Side-chain swaps in a minibinder against the chaperone NapD

The surface this binder covers is mostly a face of beta strands, with valines, an isoleucine and a tyrosine among polar and charged residues, bordered by a proline-containing loop and an acidic stretch at the C-terminus. It belongs to the chaperone NapD from a Candidatus Competibacteraceae bacterium, and the binder is a helical protein of 71 residues. The structures and binding effects here are model predictions, so experiments might show something different.

Target: MSQNVHIASLVVLTQPDSWRTIHDAILALPGATVPASDPVGKLVVVLETETESDILSMTTQITAMKGVLTANLVYHQIEDAATLEEEL

Starting binder: MSNMSRPERILVRYPIAFAEGMKEFMKDFSPEEKKRKLGKYKEMLKEMIKEASSDKARKRYERALKILNEL

Folding the sequences together gives this model.
Amino acid sequence: MSQNVHIASLVVLTQPDSWRTIHDAILALPGATVPASDPVGKLVVVLETETESDILSMTTQITAMKGVLTANLVYHQIEDAATLEEEL
Amino acid sequence: MSNMSRPERILVRYPIAFAEGMKEFMKDFSPEEKKRKLGKYKEMLKEMIKEASSDKARKRYERALKILNEL
């Protein structure tokens, strides 16, 4: 197993006063994007990583951020990068 | 136009992951807020379905659109 891409979607809940800081900290993580956020303290995070272990590590890092209440995985997908590139 | 924001890039590249995240994200929004927030993405998915280069890509966009339509 050498050339997989792991894609995970997380919903992150934060204290509302912290959501902007947390948004920016998440974007600094390699392979992380935040396609949706709301000032109520709710963010969607998509992680694109080489391994499932990286998803777990990054989820732990996000959960440890000050003001993060929860970070829950809601979707996980594995793609073979070579097969994806060759798809019609 | 052709400049894609980060949410649009994720929608194009990982439509199901985008839609599943939005499903949980949108649970507490009113129907009016859901309509306003999702309209552009549904429109993009319809265009991607129409222009999909493969059955695999088209089915992924169709699944994502179905998820968003059920919100």

Every swap is made in the binder. Each trial builds on the current lead, initially the starting binder, and is compared with it.

1. The first swaps are Met1→Ser and Glu20→Ala. Met1 has no lasting contact with NapD, while Glu20, in the binder's second helix, rests against the target's Tyr75. Carrying both, the binder is predicted to attach more firmly, and this becomes the current lead. Ala20 still reaches that tyrosine, and Ser1 stays off the interface. Removing a charge beside an aromatic ring may lower the cost of shedding water, though neither swap is tested alone.

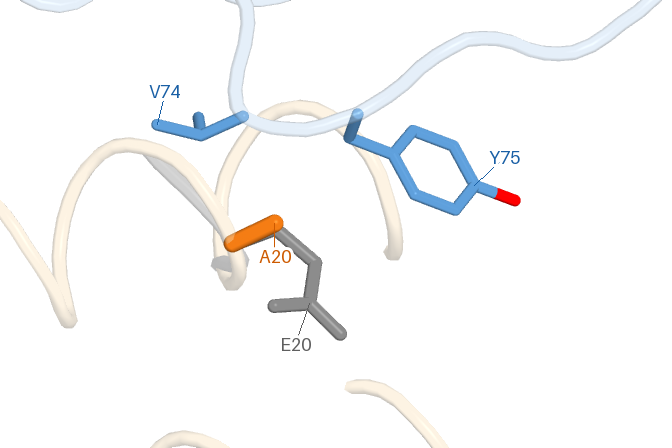
Glu20→Ala beside the target's Val74 and Tyr75, with the old side chain gray, the new one orange and target residues blue. The close-ups each come from a single predicted structure, whose polar contacts are dashed; the text counts only contacts that most of the models share.

2. Next come Gly21→Met and Arg60→His. Gly21 grazes the target's Ser9, Val11, Val44 and Val74, and Arg60, in the fourth helix, forms salt bridges with the target's Glu79 and Glu87. So, variant versus current lead: the variant is predicted to bind far more weakly, and it is dropped. No reliable bound structure emerges, leaving no contacts to inspect. Methionine may crowd the strands, and the shorter, mostly neutral histidine is a poor substitute for arginine. Either could be responsible.

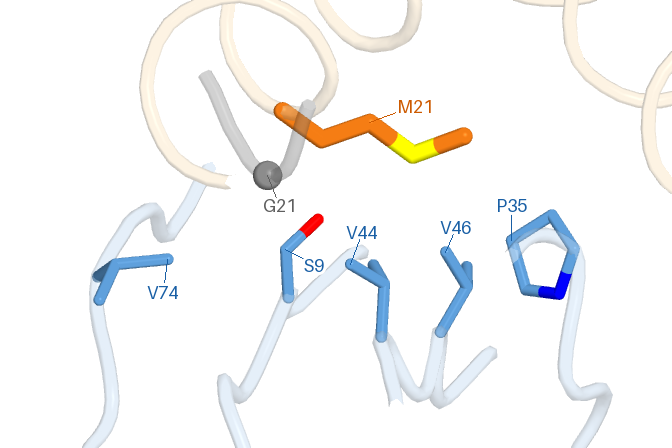
Gly21→Met with the target's Ser9, Pro35, Val44, Val46 and Val74.

3. Tyr14→Phe removes a hydroxyl in the loop after the first helix. Tyr14 lies against the target's Ile7, Glu48 and Leu84 and hydrogen-bonds to that glutamate. Honestly, this mutant looks like a wash in the prediction, so tyrosine stays. Phe14 keeps the packing and loses the hydrogen bond, which suggests the ring matters more. An exposed hydrogen bond often gains little over bonding to water.

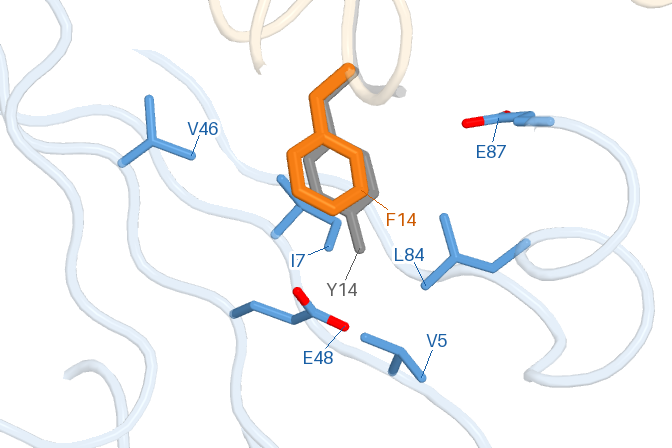
Tyr14→Phe among the target's Val5, Ile7, Val46, Glu48, Leu84 and Glu87.

4. Ala20→Leu enlarges the side chain that touches the target's Tyr75. With leucine there, the binder is expected to hold less firmly, and the lead keeps alanine. Leu20 touches the same tyrosine and finds no new partner. The contacts don't explain the loss, though a branched side chain may fit awkwardly here.

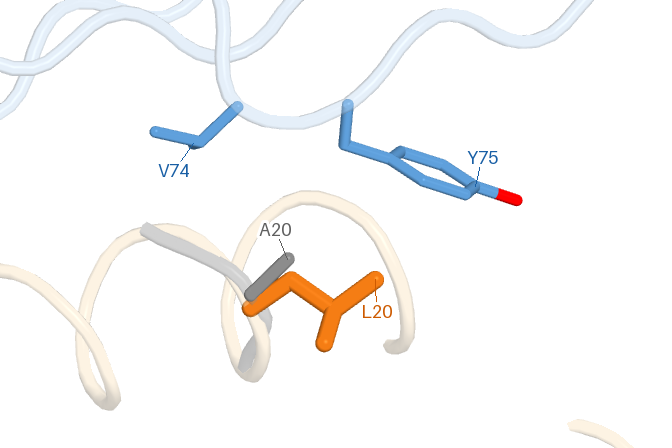
Ala20→Leu next to the target's Val74 and Tyr75.

5. Lys37→Arg changes a third-helix residue that has no consistent partner on NapD. Against the current lead, the variant is predicted to bind tighter, and it takes over. Arg37 forms a salt bridge with the target's Asp38 and a hydrogen bond to the backbone of the target's Ser37. The charge is unchanged, so the gain probably comes from arginine's reach and its broad guanidinium group, which can engage both partners at once.

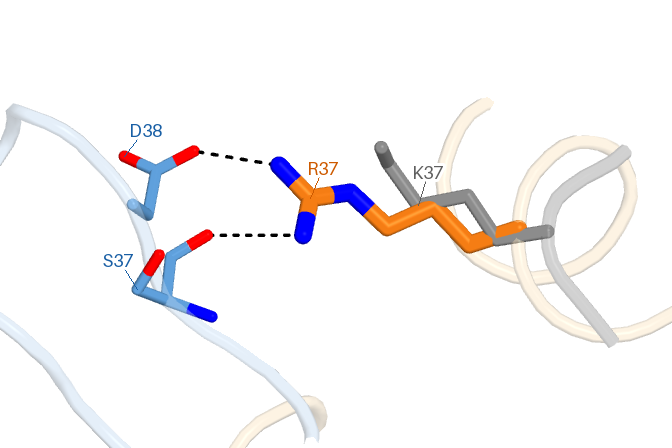
Lys37→Arg with the target's Ser37 and Asp38.

6. This trial combines Arg6→Gln, Gly21→Ala, Met26→Leu and Ser53→Lys. Arg6, in the first helix, just brushes the target's Leu27, Gly21 skims the strands, and Met26 and Ser53 make no sustained contact. The modelled mutant looks like an improvement, and all four swaps carry forward. Gln6 meets the target's Thr33, Ala21 sits on the target's Val44, and Lys53 hydrogen-bonds to the backbone of the target's last residue, Leu88. Leu26 stays off the interface, while the binder's Ile10 and Ala20 lose some packing. Alanine plausibly fills a small gap and steadies the helix better than glycine, but the credit belongs to the group.

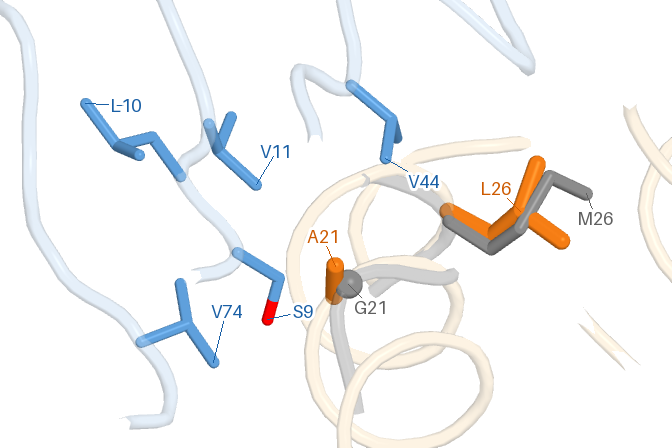
Gly21→Ala and Met26→Leu, with the target's Ser9, Leu10, Val11, Val44 and Val74.

7. Tyr14→Phe returns on the updated lead, where the tyrosine still touches the target's Ile7, Glu48 and Leu84 and hydrogen-bonds to the glutamate. Carrying phenylalanine, the binder is predicted to attach about as firmly, so the lead is unchanged. Again the ring keeps its neighbors without the hydrogen bond, which strengthens the case that the hydroxyl is optional.

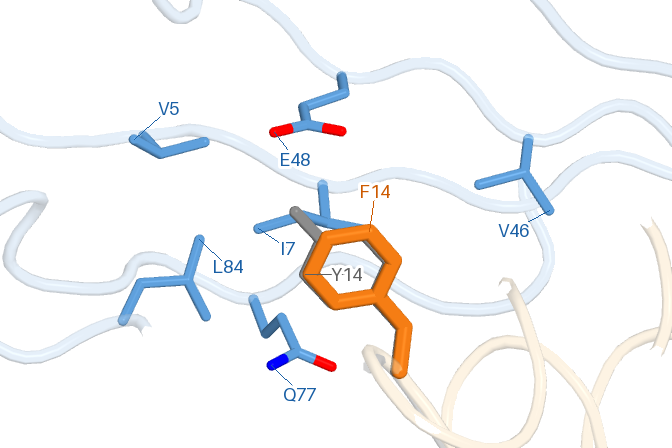
Tyr14→Phe surrounded by the target's Val5, Ile7, Val46, Glu48, Gln77 and Leu84.

8. Gln6→Met replaces the polar side chain resting on the target's Thr33. So, methionine variant versus current lead: they are computed to bind about the same, and glutamine stays. Met6 spreads across the target's Thr33, Val34 and Pro35. This edge may be too exposed for the extra hydrophobic contact to pay.

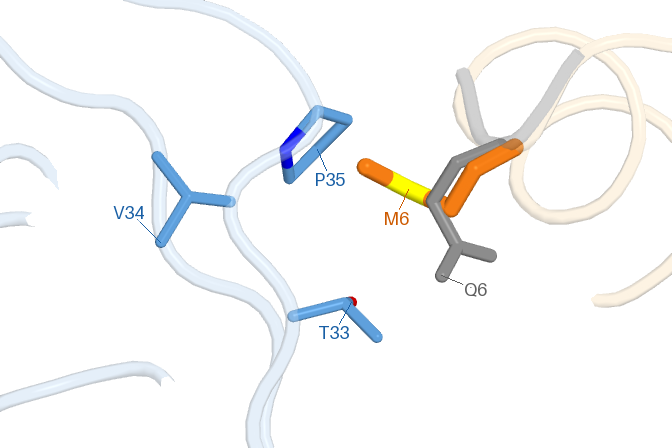
Gln6→Met along the target's Thr33, Val34 and Pro35.

9. Gln6→Arg, Ala20→Glu, Ala21→Gly and Arg37→Lys all restore starting residues. In the lead, Gln6 touches the target's Thr33, Ala20 grazes its Val74 and Tyr75, Ala21 rests on its Val44, and Arg37 holds its Ser37 and Asp38. Honestly, the prediction looks like a step backward, and the swaps are discarded. Arg6 leaves the threonine, Gly21 only skims the strands, and Glu20 leans on the tyrosine. Lys37 manages the salt bridge here but not the backbone hydrogen bond, and the binder's Glu33 ends up near the like-charged target Asp38. This fits the earlier gains without showing which reversal costs most.

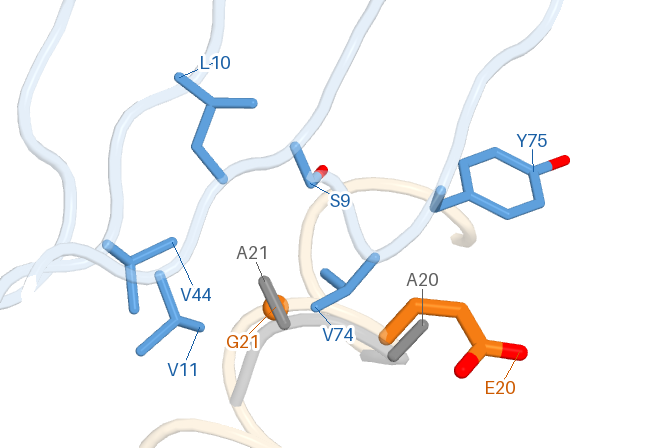
Ala21→Gly and Ala20→Glu, with the target's Ser9, Leu10, Val11, Val44, Val74 and Tyr75.

10. Now Arg13→Glu, Ala20→Asn, Phe29→Leu and Arg37→Gln go in together. Arg13 pairs with the target's Glu48 and touches its Leu88, Ala20 lightly contacts its Val74 and Tyr75, and Phe29 and Arg37 both meet its Asp38, the arginine also bonding to its Ser37. Carrying this set, the binder is expected to attach far less firmly, so the lead stands. Glu13 puts negative charge beside that glutamate, and Gln37 loses the arginine's contacts. Asn20 touches the tyrosine and Leu29 still reaches the aspartate. Losing salt bridges while adding repulsion is the likeliest cause, although no swap is isolated.

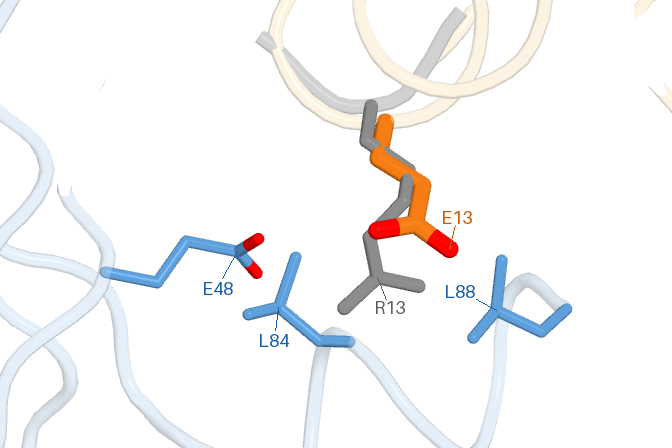
Arg13→Glu near the target's Glu48, Leu84 and Leu88.

11. Gln6→Phe and Ile16→Leu alter residues that touch the target's Thr33 and Tyr75, respectively. Set against the current lead, the variant is predicted to bind much more weakly and is not kept. Phe6 finds no stable partner, while Leu16 stays on the tyrosine. Some contacts appear elsewhere, but the binder's Lys53 loses its hydrogen bond and its Arg60 loses the salt bridge to the target's Glu79. The binder may have shifted, but the contacts don't reveal which swap is responsible.

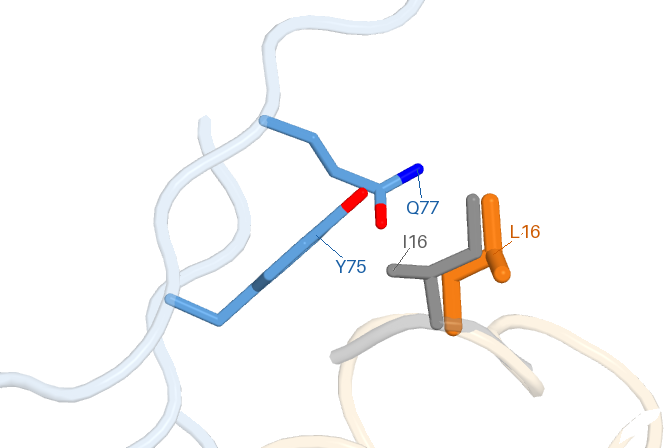
Ile16→Leu beside the target's Tyr75 and Gln77.

12. Ala17→Trp and Ala20→Leu both fall in the second helix. Ala17 makes a backbone hydrogen bond with the target's Ser9 and touches its Tyr75, and Ala20 brushes its Val74 and Tyr75. This mutant looks like a big step backward in the model and is set aside. No dependable complex is predicted. Leu20 alone was unfavorable on an earlier lead but still gave a bound structure, so tryptophan probably adds a problem by wedging the helix away from the strands.

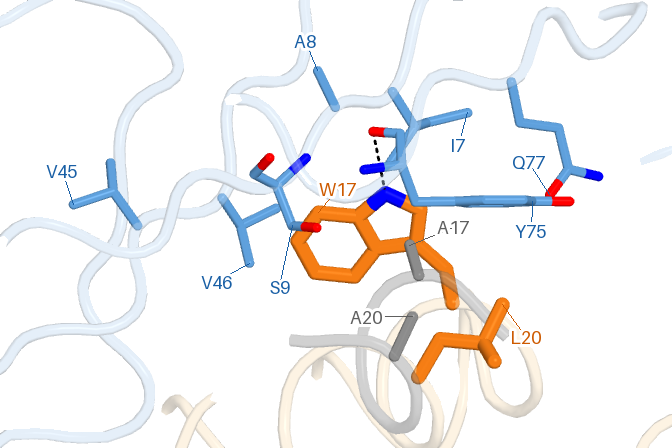
Ala17→Trp and Ala20→Leu, with the target's Ile7, Ala8, Ser9, Val45, Val46, Tyr75 and Gln77.

13. The swaps here are Gln6→Leu, Pro7→Ala, Glu24→Arg and Lys56→Tyr. Gln6 and Pro7 touch the target's Thr33 and Pro35, respectively, Glu24 lies over its Val11 and Val74, and Lys56 grazes its Glu79, Thr83 and Glu87. With all four, the binder is predicted to hold about as firmly, and none is adopted. Leu6 and Ala7 stay on the target's loop, and Arg24 covers the same valines, hinting that the carbon stem matters more than the charge there. Tyr56 hydrogen-bonds to the target's Glu79 and touches its Glu87, while the binder's Lys53 loses its hydrogen bond, so gains and losses may cancel.

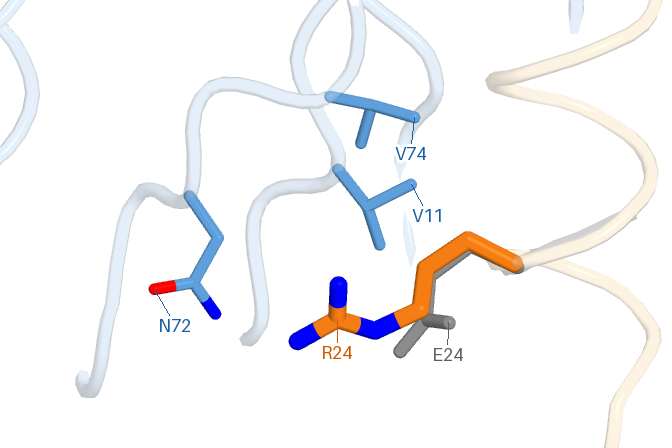
Glu24→Arg over the target's Val11, Asn72 and Val74.

14. Ala20→Met comes with Arg63→Gln. Ala20 is in light contact with the target's Val74 and Tyr75, and Arg63 has no regular partner. So, variant versus current lead: predicted binding is about equal, and the lead stays. Met20 packs against the tyrosine as the binder's Ala17 loses touch with it, and Gln63 remains off the interface. Size alone therefore seems not to explain leucine's result, since flexible methionine appears to be tolerated.

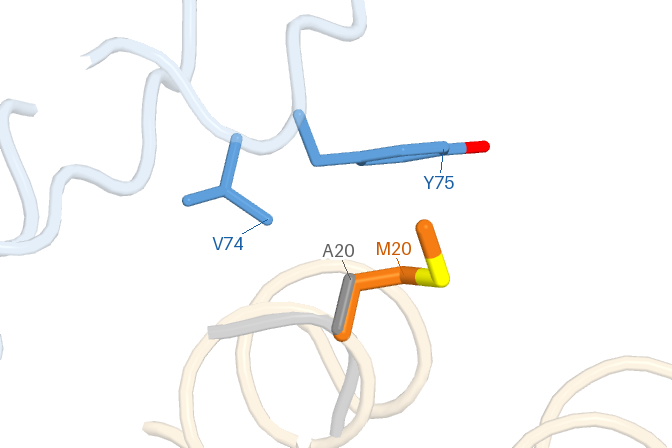
Ala20→Met by the target's Val74 and Tyr75.

15. This trial makes Phe18→Met, Ala21→Met, Arg37→Tyr and Arg63→Gln. Phe18 rests on the target's Pro35, Ala21 on its Val44, and Arg37 binds its Ser37 and Asp38, while Arg63 is unengaged. Honestly, the modelled mutant looks like a large step backward, and it is dropped. Met18 keeps the proline contact, Tyr37 trades the salt bridge for a hydrogen bond, and Gln63 stays unengaged. Met21 reaches the target's Ser9, Pro35, Val44 and Val46, but the binder's Ala17 loses its backbone hydrogen bond and its Met22 and Phe25 lose packing. Methionine may prop the helix up, which would fit trial 2, though Met21 is never tested alone.

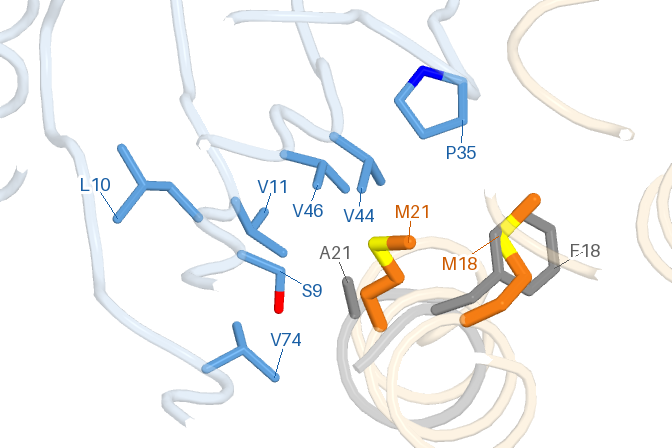
Ala21→Met and Phe18→Met, with the target's Ser9, Leu10, Val11, Pro35, Val44, Val46 and Val74.

16. Ala57→Ser adds a hydroxyl to a fourth-helix residue that just brushes the target's Glu87. Carrying serine, the binder is expected to attach with about equal firmness, so alanine remains. Ser57 hydrogen-bonds to that glutamate, but the new bond probably does little more than replace one with water.

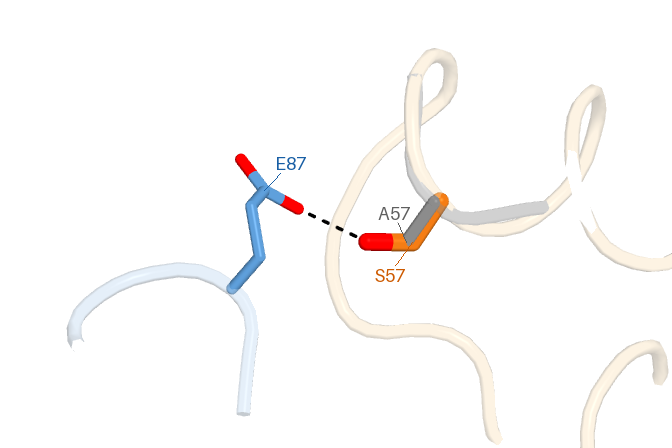
Ala57→Ser next to the target's Glu87.

17. Ala17→Gln is paired with Phe29→Ile. Ala17 bonds through the backbone with the target's Ser9 and touches its Tyr75, while Phe29, in the loop after the second helix, lies against its Asp38. Compared with the current lead, the variant is predicted to bind far more weakly and is not kept. Gln17 preserves the hydrogen bond and packs against the target's Ile7, Ser9 and Tyr75. Ile29 loses the aspartate, and the binder's Arg37 loses its backbone hydrogen bond. Burying a larger polar group at 17 or loosening the patch around 29 could each explain the loss.

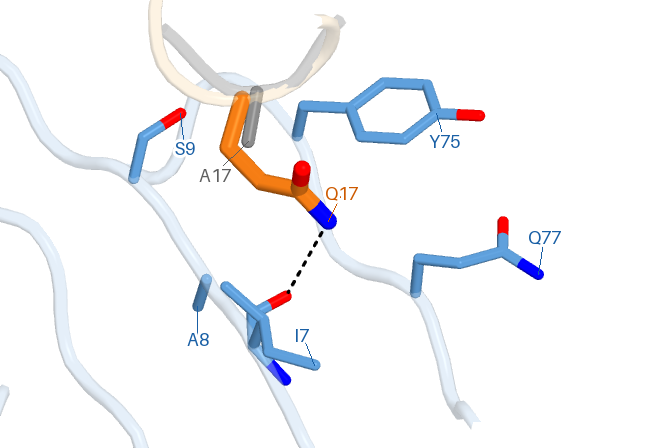
Ala17→Gln among the target's Ile7, Ala8, Ser9, Tyr75 and Gln77.

The best design overall comes from trial 6 and carries Met1→Ser, Arg6→Gln, Glu20→Ala, Gly21→Ala, Met26→Leu, Lys37→Arg and Ser53→Lys. It is predicted to bind far better than the starting binder, with a confidently modelled interface.

Final binder: SSNMSQPERILVRYPIAFAAAMKEFLKDFSPEEKKRRLGKYKEMLKEMIKEAKSDKARKRYERALKILNEL

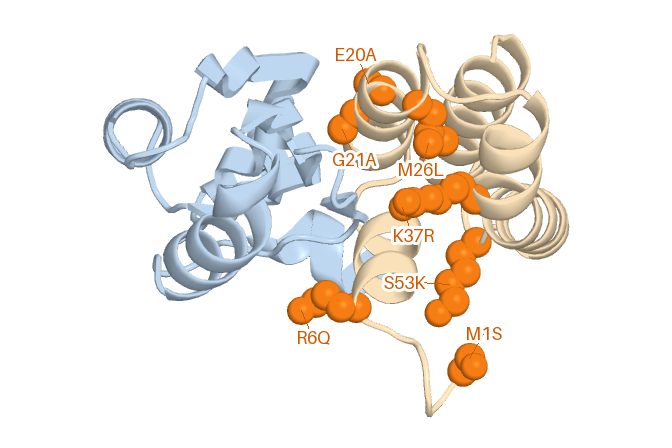
The whole final complex, with the target pale blue, the binder pale orange and side chains that differ from the start as orange spheres.

For this target, the predictions favor a helix lying close against the strands, with alanine at binder positions 17 and 21 and alanine, or perhaps methionine, at 20. Larger side chains surround that center. The binder's ring at 14, tyrosine or phenylalanine, covers the target's Ile7 and Leu84, Ile16 meets its Tyr75, Phe18 meets its Pro35, and a long side chain at 24 covers its Val11 and Val74. The binder's Phe25 spans the target's Ala36 to Asp38 and Lys42 to Val44, though it is never varied.

Around the rim, the predictions favor arginines facing acids: binder Arg13 with the target's Glu48, Arg37 with its Asp38, and Arg60 with its Glu79 and Glu87. Only Arg37 is supported by a single swap. They argue against leucine at binder position 20 and, on evidence from combined swaps, against bulk at 17 or 21 and negative charge at 13. Extra hydrophobic contact at 6 and an added hydrogen bond at 57 bring no clear predicted gain.